# Substitutions in a minibinder against a DUF4174 domain-containing protein

Target, a DUF4174 domain-containing protein from Cyclobacteriaceae (possibly a single domain of it): MKILITLLFIMGSSFSQTHIEIKDLQWKNRVLLVFPADKNAKGLGLTDAIQVDLVDRDLIYFYFGDEFESNSPYTFTKNYQKELQKLYGSGSDKGNYVLIGKDGGSKLEEFGNEINWQLLFSTIDSMPMRIREMKNKPQ

Starting minibinder, 78 residues: DEEDREELYRYMFKYIVLLIRVYRKKGYLIDKDMKKKLAKIVKNVFQDDDSVVDDDVIKKLIDLALEYVNENDDDEQQ

Predicted complex (target, then binder):
């Protein structure tokens, strides 16, 4: 009775991660694809405030450094990641990021490692669908 | 409706001013080629299946926004 072990490993072979394609998020989420110049970088280092702002806009990001990072349980197969790199990656040694709207269309493509969050959120907030979403939210 | 269109154009103007300030801070000149890039971004952002934005309106708003920034920003002298 004394040893109530132990450990709370949520373990086992988890099938909670789901391999998807970007089209599976259409009409559900906005998507940010991030292709860093320095693949050894340790992800985006998001503040709590930015994370709240992502959730408020239904924005899922995917970071394609040496360690894959996302604010979602979704993943991609390795072949699909290569396809995303070909379609949306710039080939630039400075890296890039791409914003995809809920309609699946590319809305903003920027070069550089550093995400301009003000530009990104203002871009989303200018979209007709986002404006309708904000008008329909209860206060 | 006319009031909704005027509201849309005000949103577009505000967004274009932001774009111009961002690209000038990055060191770009807002020349003819950059105006084409800005127009493409604005169209991608503001157009959806239910609305189409006139290319001539976008071009006029870009010119007005650049004039506004030039008159109101005093940090960029050549």
């Amino acid at each position: 009775m004394k040893i109530l072990i132990t450990l709370l490993f949520i373990m086992g072979s988890s099938f909670s991660q789901t391999h998807i394609e970007i089209k599976d998020l259409q009409w559900k989420n906005r998507v940010l694809l991030v292709f860093p110049a320095d693949k050894n970088a340790k992800g985006l280092g998001l503040t709590d405030a930015i994370q709240v702002d992502l959730v408020d806009r239904d924005l899922i990001y995917f970071y394609f450094g040496d360690e894959f990072e996302s604010n979602s349980p979704y993943t991609f197969t390795k072949n699909y990641q290569k396809e995303l790199q070909k379609l949306y990656g710039s080939g630039s040694d400075k890296g890039n990021y791409v914003l995809i709207g809920k309609d699946g269309g590319s809305k903003l493509e920027e070069f550089g490692n550093e995400i301009n969050w003000q530009l990104l959120f203002s871009t989303i907030d200018s979209m007709p669908m986002r404006i309708r979403e904000m008008k329909n939210k209860p206060q | 409706d006319e009031e909704d269109r005027e509201e849309l154009y005000r949103y577009m103007f505000k967004y274009i001013v932001l774009l111009i300030r961002v690209y000038r801070k990055k060191g770009y000149l807002i020349d003819k080629d950059m105006k084409k890039k800005l127009a493409k971004i604005v169209k991608n952002v503001f157009q959806d299946d239910d609305s189409v934005v006139d290319d001539d309106v976008i071009k006029k708003l870009i010119d007005l926004a650049l004039e506004y920034v030039n008159e109101n920003d005093d940090d960029e002298q050549q």

The site combines a target strand, Lys107 to Glu110, with a mostly helical stretch from Leu119 to Lys135. On binder helix 1, Tyr11 rests against target Ile131, Tyr15 meets target Ser122 and hydrogen-bonds to target Thr123, and Leu18 and Val22 cover target Leu119. Binder Tyr23 and Lys26 make polar contacts with target Glu110.

On helix 2, Ile41 touches target Leu108, Asn44 forms a backbone hydrogen bond with target Lys107, and Val45 and Phe46 meet target Ser126. Binder Asp48 follows in a loop. All structures and binding effects described here are predictions from modelled interfaces, not measurements.

## p.Val45Thr/p.Asp48Phe

With p.Val45Thr/p.Asp48Phe in place, the binder is predicted to bind worse. In the starting design, Val45 lies against target Thr123 and Ser126, while Asp48 touches target Pro128 and pairs with target Arg132. The mutant adds polarity at the first position and replaces charge with bulk at the second. Either could be costly, but it cannot be placed reliably on the target. The starting design remains the current lead.

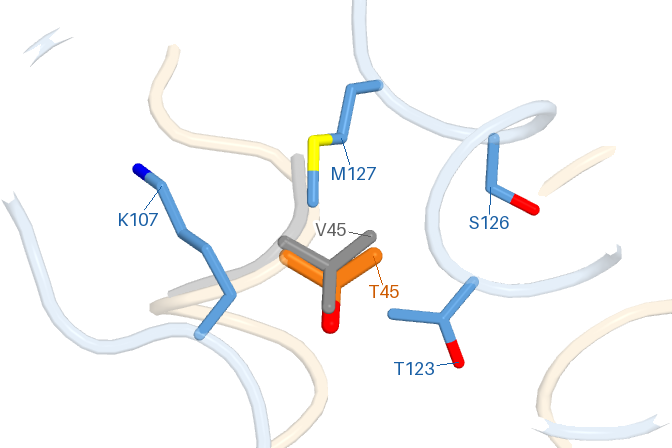
Close-up of p.Val45Thr laid onto the earlier pose, with the old side chain gray, the new one orange and target Lys107, Thr123, Ser126 and Met127 blue. Here and below, any dashes link polar atoms that lie close in one sampled model; the description keeps to bonds found in a majority of the models.

## p.Ile41Trp/p.Gln47Ser

Applying p.Ile41Trp/p.Gln47Ser yields a tighter predicted binder. Trp41 keeps the nonpolar contact with target Leu108, and Ser47 gives up a marginal one with target Lys107. Binder Asn44 gains a hydrogen bond to the backbone of target Ser106. Binder Asp48 leaves target Pro128 and Arg132 to touch target Met127 and hydrogen-bond to the backbone of target Met129. These new bonds may explain the gain, although neither substitution is isolated. Both are carried forward.

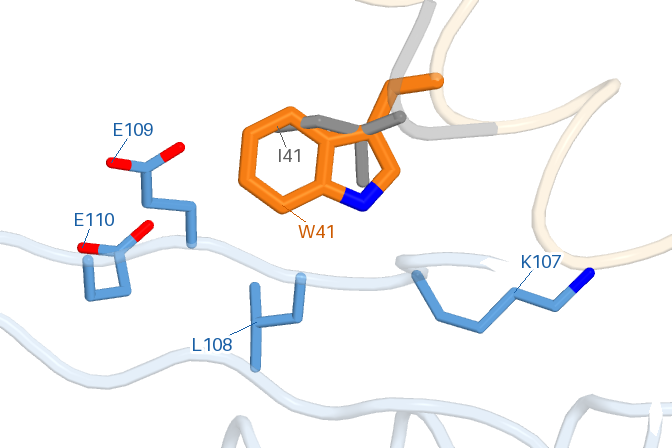
Close-up of p.Ile41Trp beside target Lys107, Leu108, Glu109 and Glu110.

## p.Asp4Glu/p.Trp41Ile

The binder carrying p.Asp4Glu/p.Trp41Ile underperforms the current lead in computed binding. Ile41 still meets target Leu108, while Glu4, early in helix 1, loses the faint contact of Asp4 with target Lys135. Binder Asp48 also loses its hold on target Met127 and Met129, so the cost may arise indirectly in the loop. Neither substitution is kept.

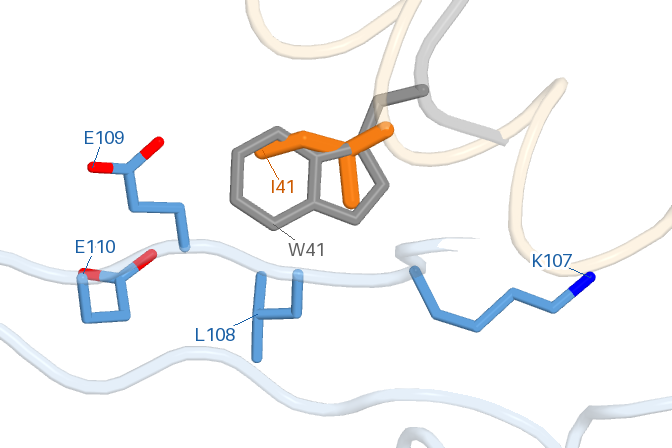
Close-up of p.Trp41Ile with target Lys107 through Glu110.

## p.Asp4Glu/p.Phe46Met

The modelled grip of the p.Asp4Glu/p.Phe46Met mutant is looser than that of the current lead. Flexible Met46 touches target Ser126 and Pro128, as the aromatic ring does, and Glu4 only grazes target Arg132 and Lys135. The contacts change too little to explain the decline, and the lead is unchanged.

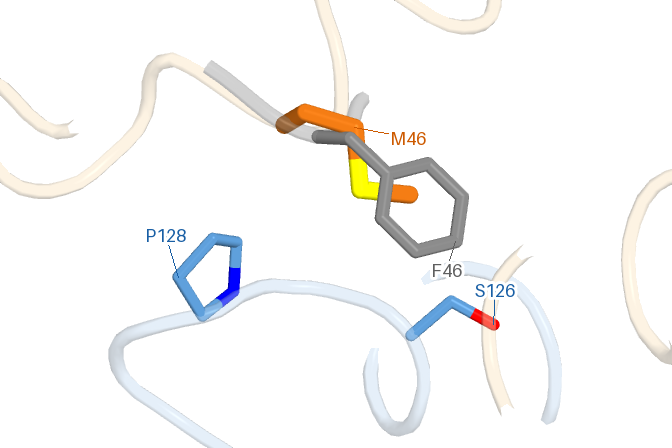
Close-up of p.Phe46Met with target Ser126 and Pro128.

## p.Asp4Ala/p.Phe46Leu

With p.Asp4Ala/p.Phe46Leu, the binder is expected to bind far worse. Leu46 retains target Pro128 but loses target Ser126, and Ala4 no longer brushes target Lys135. Binder Ser47 gains a hydrogen bond to target Lys107. A poorer fit of branched leucine, or removal of an acid near basic target residues, may outweigh that bond. The pair is dropped.

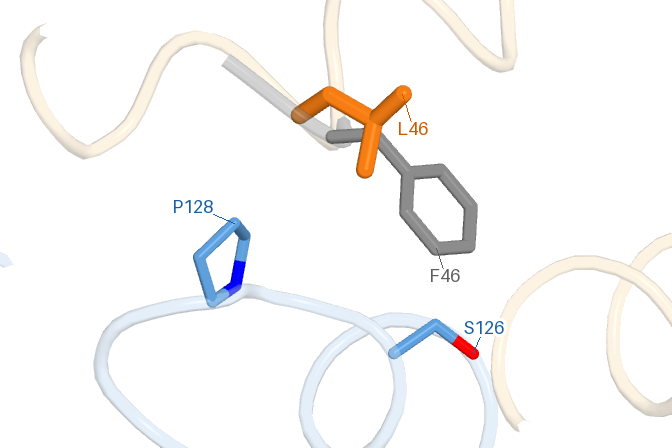
Close-up of p.Phe46Leu with target Ser126 and Pro128.

## p.Leu8Ile/p.Phe46Met

Introducing p.Leu8Ile/p.Phe46Met gives tighter predicted binding. On helix 1, Leu8 has no stable partner, whereas Ile8 reaches target Ile131. Nearby, Asp4 gains a salt bridge with target Lys135, Glu7 meets target Ile131, and Tyr11 meets target Met134. Met46 keeps target Pro128 but loses target Ser126. The hydrogen bond from Tyr23 to target Glu110 also disappears, as does the packing of Asp49 against target Arg132.

Closer engagement of helix 1 with nonpolar target side chains plausibly drives the gain, though Ile8 is not tested alone. Both substitutions enter the current lead.

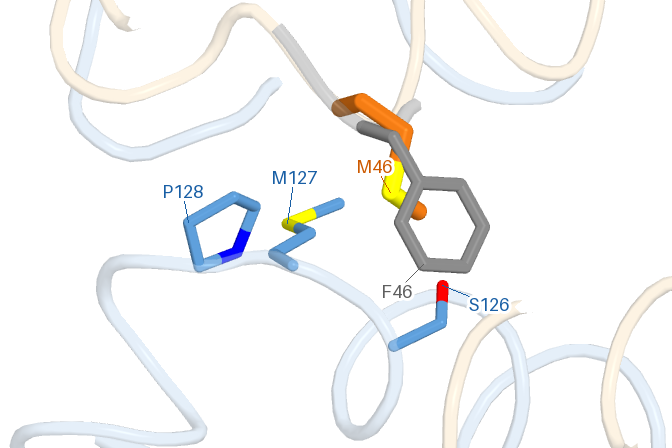
Close-up of p.Phe46Met with target Ser126, Met127 and Pro128.

## p.Glu7Ser/p.Leu19Glu

The binder carrying p.Glu7Ser/p.Leu19Glu falls far behind the current lead in predicted binding. In the lead, Glu7 lies against target Ile131 and forms a salt bridge with target Lys135, while Leu19 skims target Leu119. Serine cannot supply that charge pair, and Glu19 would bring a charge near a hydrophobic side chain. Both explanations are tentative because the mutant has no dependable bound structure. It is set aside.

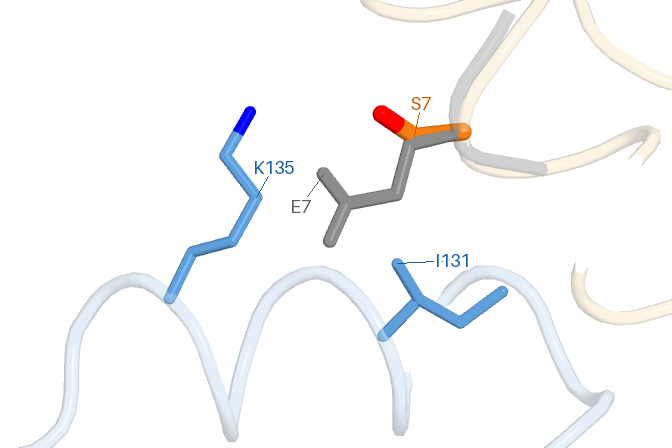
Close-up of p.Glu7Ser laid onto the earlier pose, with target Ile131 and Lys135.

## p.Trp41Ile/p.Glu76Leu

The p.Trp41Ile/p.Glu76Leu mutant has a tighter computed grip than the current lead. Either residue at position 41 touches target Leu108, and neither at loop position 76 has a lasting target contact. Ile8 gains target Pro128, Tyr23 recovers its hydrogen bond to target Glu110, and Val45 trades target Thr123 for Ser126. The same return to Ile41 accompanies a loss earlier, so its effect may depend on the other substitutions present. Both changes are retained.

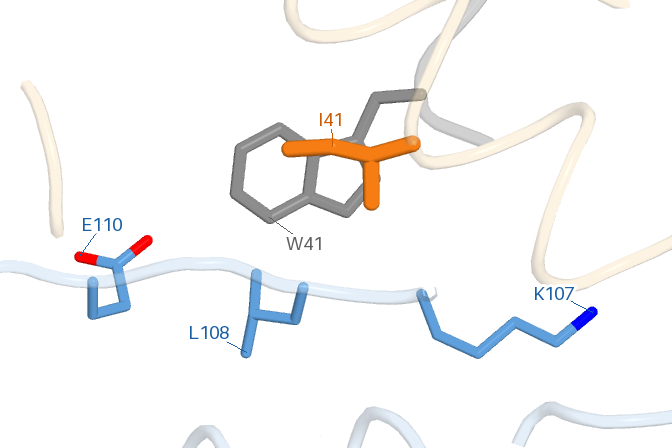
Close-up of p.Trp41Ile with target Lys107, Leu108 and Glu110.

## p.Asp4Tyr/p.Asn44Gln/p.Val45Thr/p.Asp48Phe

With p.Asp4Tyr/p.Asn44Gln/p.Val45Thr/p.Asp48Phe in place, predicted binding is far worse. All four positions engage the target in the lead: Asp4 at target Lys135, Asn44 at target Lys107, Val45 at target Ser126 and Met127, and Asp48 at target Met127 and Met129. As with the earlier mutant containing Thr45 and Phe48, no reliable binding mode emerges. That casts suspicion on the shared pair without clearing the other two. None is kept.

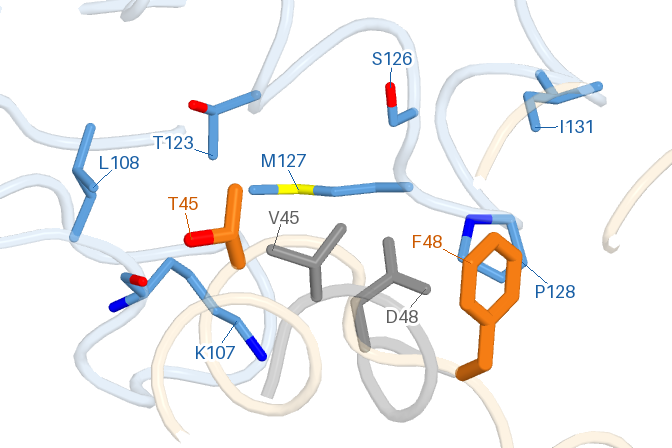
Close-up of p.Asp48Phe/p.Val45Thr laid onto the earlier pose, with target residues including Thr123, Ser126, Met127 and Pro128.

## p.Asp4Glu/p.Val17Ile/p.Asp50Gly/p.Asp55Glu

Applied to the current lead, p.Asp4Glu/p.Val17Ile/p.Asp50Gly/p.Asp55Glu yields a binder expected to hold more tightly. The longer acid at position 4 switches its salt bridge from target Lys135 to Arg132, and Val22 regains contact with target Leu119. Positions 17 (helix 1), 50 (loop) and 55 (helix 3) have no persistent target partner before or after, but might influence the binder's shape. Glu4 also appears in two poorer mutants, so it cannot take sole credit. All four are carried forward.

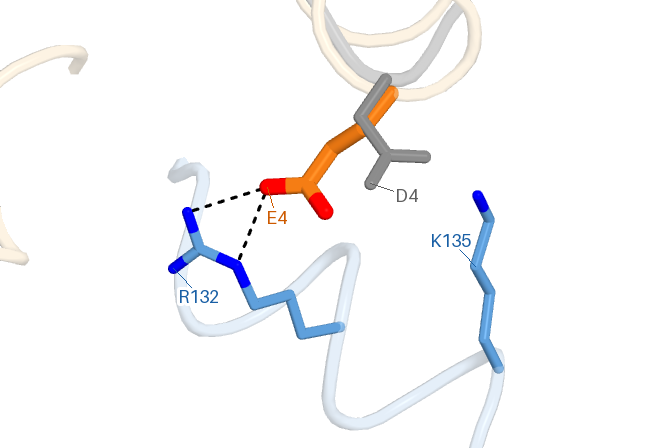
Close-up of p.Asp4Glu with target Arg132 and Lys135.

## p.Leu18Ile/p.Met46Phe

The binder carrying p.Leu18Ile/p.Met46Phe roughly matches the current lead in modelled binding. Leu18 sits against target Leu119, whereas Ile18 merely grazes it and target Ser122. Phe46 keeps target Ser126 and adds target Pro128, but Glu7, Ile8 and Tyr11 lose contact with target Ile131, Pro128 and Met134, respectively. The gain on helix 2 may offset the losses on helix 1. The lead stays as it is.

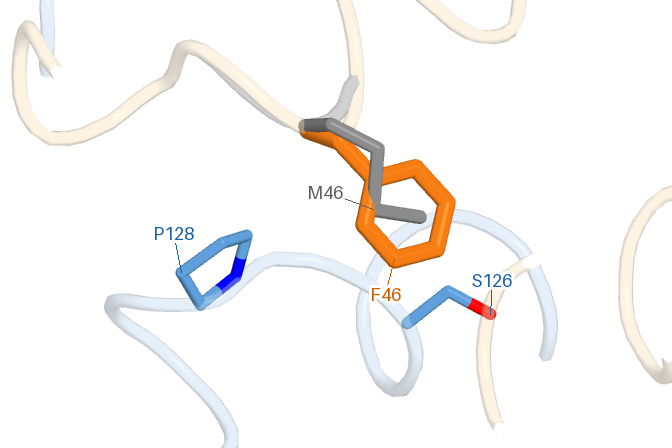
Close-up of p.Met46Phe with target Ser126 and Pro128.

## p.Tyr15Lys/p.Ile41Val

The predicted grip of the p.Tyr15Lys/p.Ile41Val mutant is far looser. Lys15 still touches target Ser126 and hydrogen-bonds to target Thr123, but loses target Ser122. The shorter Val41 leaves target Leu108 and only brushes target Lys107, while Val22 separates from target Leu119. Reduced cover of both leucines is a likely cost, and the new positive charge may add to it. Neither change is adopted.

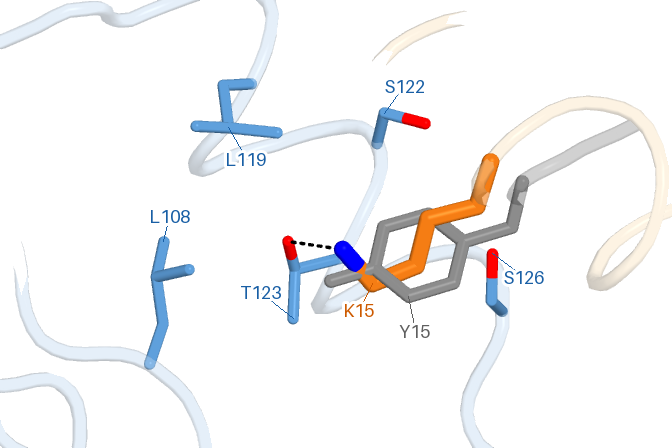
Close-up of p.Tyr15Lys with target Leu108, Leu119, Ser122, Thr123 and Ser126.

## p.Tyr15Asn/p.Ser47Val

With p.Tyr15Asn/p.Ser47Val, the binder is predicted to bind about as well as the current lead. Asn15 loses target Ser126 but hydrogen-bonds to target Ser122 and Thr123, including the latter's backbone. Tyr11 gains a backbone hydrogen bond with target Ser126, Met12 touches the same serine, and Leu19 settles against target Leu119. Position 47 stays peripheral. A small amide suits this hydroxyl-bearing patch, and the added contacts may compensate for the missing ring. The lead is unchanged.

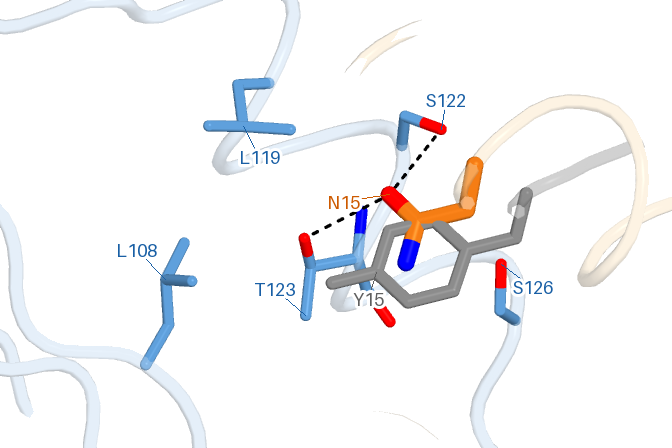
Close-up of p.Tyr15Asn with target Leu108, Leu119, Ser122, Thr123 and Ser126.

## p.Met46Phe/p.Asp74Pro

Introducing p.Met46Phe/p.Asp74Pro yields computed binding roughly equivalent to that of the current lead. Phe46 again adds target Pro128, and Val45 gains target Thr123, while Glu7 and Tyr11 again lose target Ile131 and Met134. Loop position 74 has no stable target contact in either form. The recurring pattern suggests that Phe46 trades contacts between the two helices with little net effect. The pair is not carried forward.

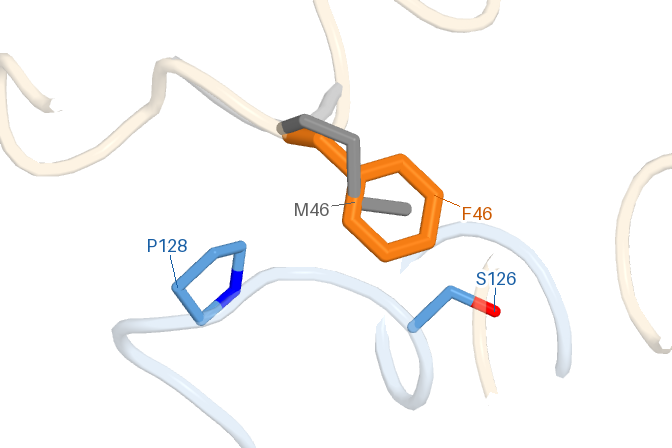
Close-up of p.Met46Phe beside target Ser126 and Pro128.

## p.Asn44Gln/p.Val45Trp

The binder carrying p.Asn44Gln/p.Val45Trp is predicted to underperform the current lead by a wide margin. In the lead, Asn44 makes a backbone hydrogen bond with target Lys107, and Val45 fits against target Ser126 and Met127. Larger side chains, especially tryptophan, may prevent this close approach, although the mutant's placement is too uncertain to confirm crowding. It is discarded.

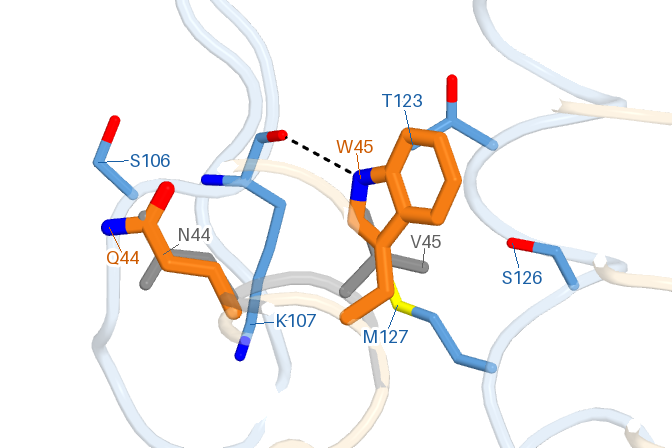
Close-up of p.Val45Trp/p.Asn44Gln with target Ser106, Lys107, Thr123, Ser126 and Met127.

## p.Glu4Tyr/p.Tyr15Val/p.Asp48Ile/p.Asp49Phe

The expected grip of the p.Glu4Tyr/p.Tyr15Val/p.Asp48Ile/p.Asp49Phe mutant is far looser than that of the current lead. In the lead, Glu4 and Asp49 both form salt bridges with target Arg132, Tyr15 hydrogen-bonds to target Thr123, and Asp48 bonds to the backbone of target Met129. The largely hydrophobic replacements probably cannot sustain these interactions, but no trustworthy complex is available to show their contacts. None is retained.

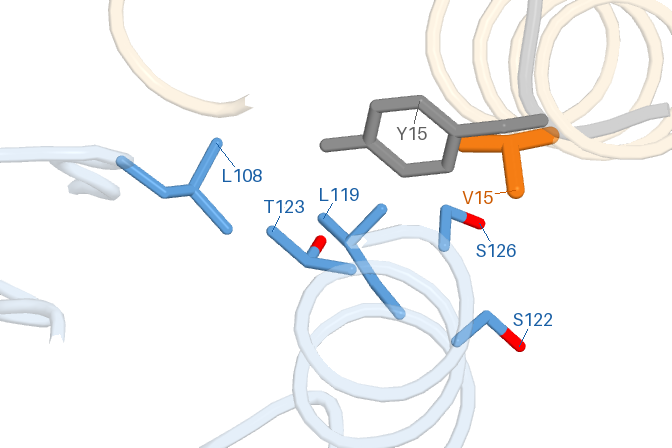
Close-up of p.Tyr15Val laid onto the earlier pose, with target Leu108, Leu119, Ser122, Thr123 and Ser126.

## Final design and target preferences

The best design carries p.Asp4Glu/p.Leu8Ile/p.Val17Ile/p.Phe46Met/p.Gln47Ser/p.Asp50Gly/p.Asp55Glu/p.Glu76Leu. It is predicted to bind far better than the starting design, and its interface is modelled with confidence.

Final sequence: DEEEREEIYRYMFKYIILLIRVYRKKGYLIDKDMKKKLAKIVKNVMSDDGSVVDEDVIKKLIDLALEYVNENDDDLQQ

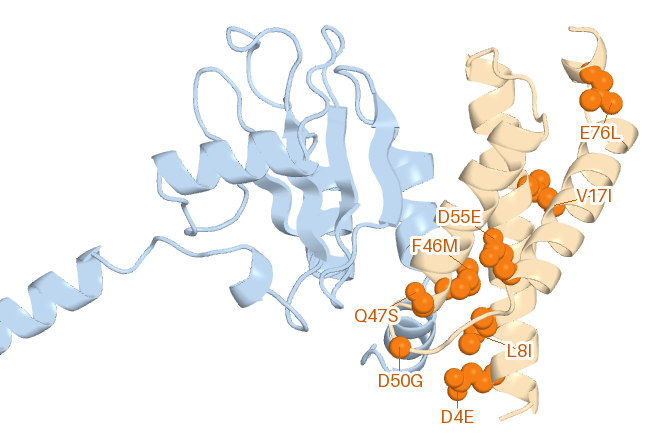
The whole final complex, with the target pale blue, the binder pale orange and side chains that differ from the start as orange spheres.

The predictions favor nonpolar cover of the target's hydrophobic side chains. Binder Ile8 and Tyr11 provide it at target Pro128, Ile131 and Met134, as do Leu18 and Val22 at target Leu119. At binder position 41, isoleucine or tryptophan reaches target Leu108, whereas valine falls short. Position 15 appears to suit a neutral hydrogen-bonding residue, tyrosine or asparagine, facing target Ser122 and Thr123. On helix 2, the favored designs keep compact Asn44 and Val45, with methionine or phenylalanine at 46.

They also surround these contacts with complementary polar groups: acids at binder positions 4, 7 and 49 for target Arg132 and Lys135, Asp48 for the backbone of target Met129, and Tyr23 and Lys26 for target Glu110.

The predictions argue against removing those acids, enlarging positions 44 and 45, placing threonine at 45 or leucine at 46, and introducing lysine at 15 or glutamate at 19. Because every mutant combines substitutions, these preferences for individual positions remain inferences.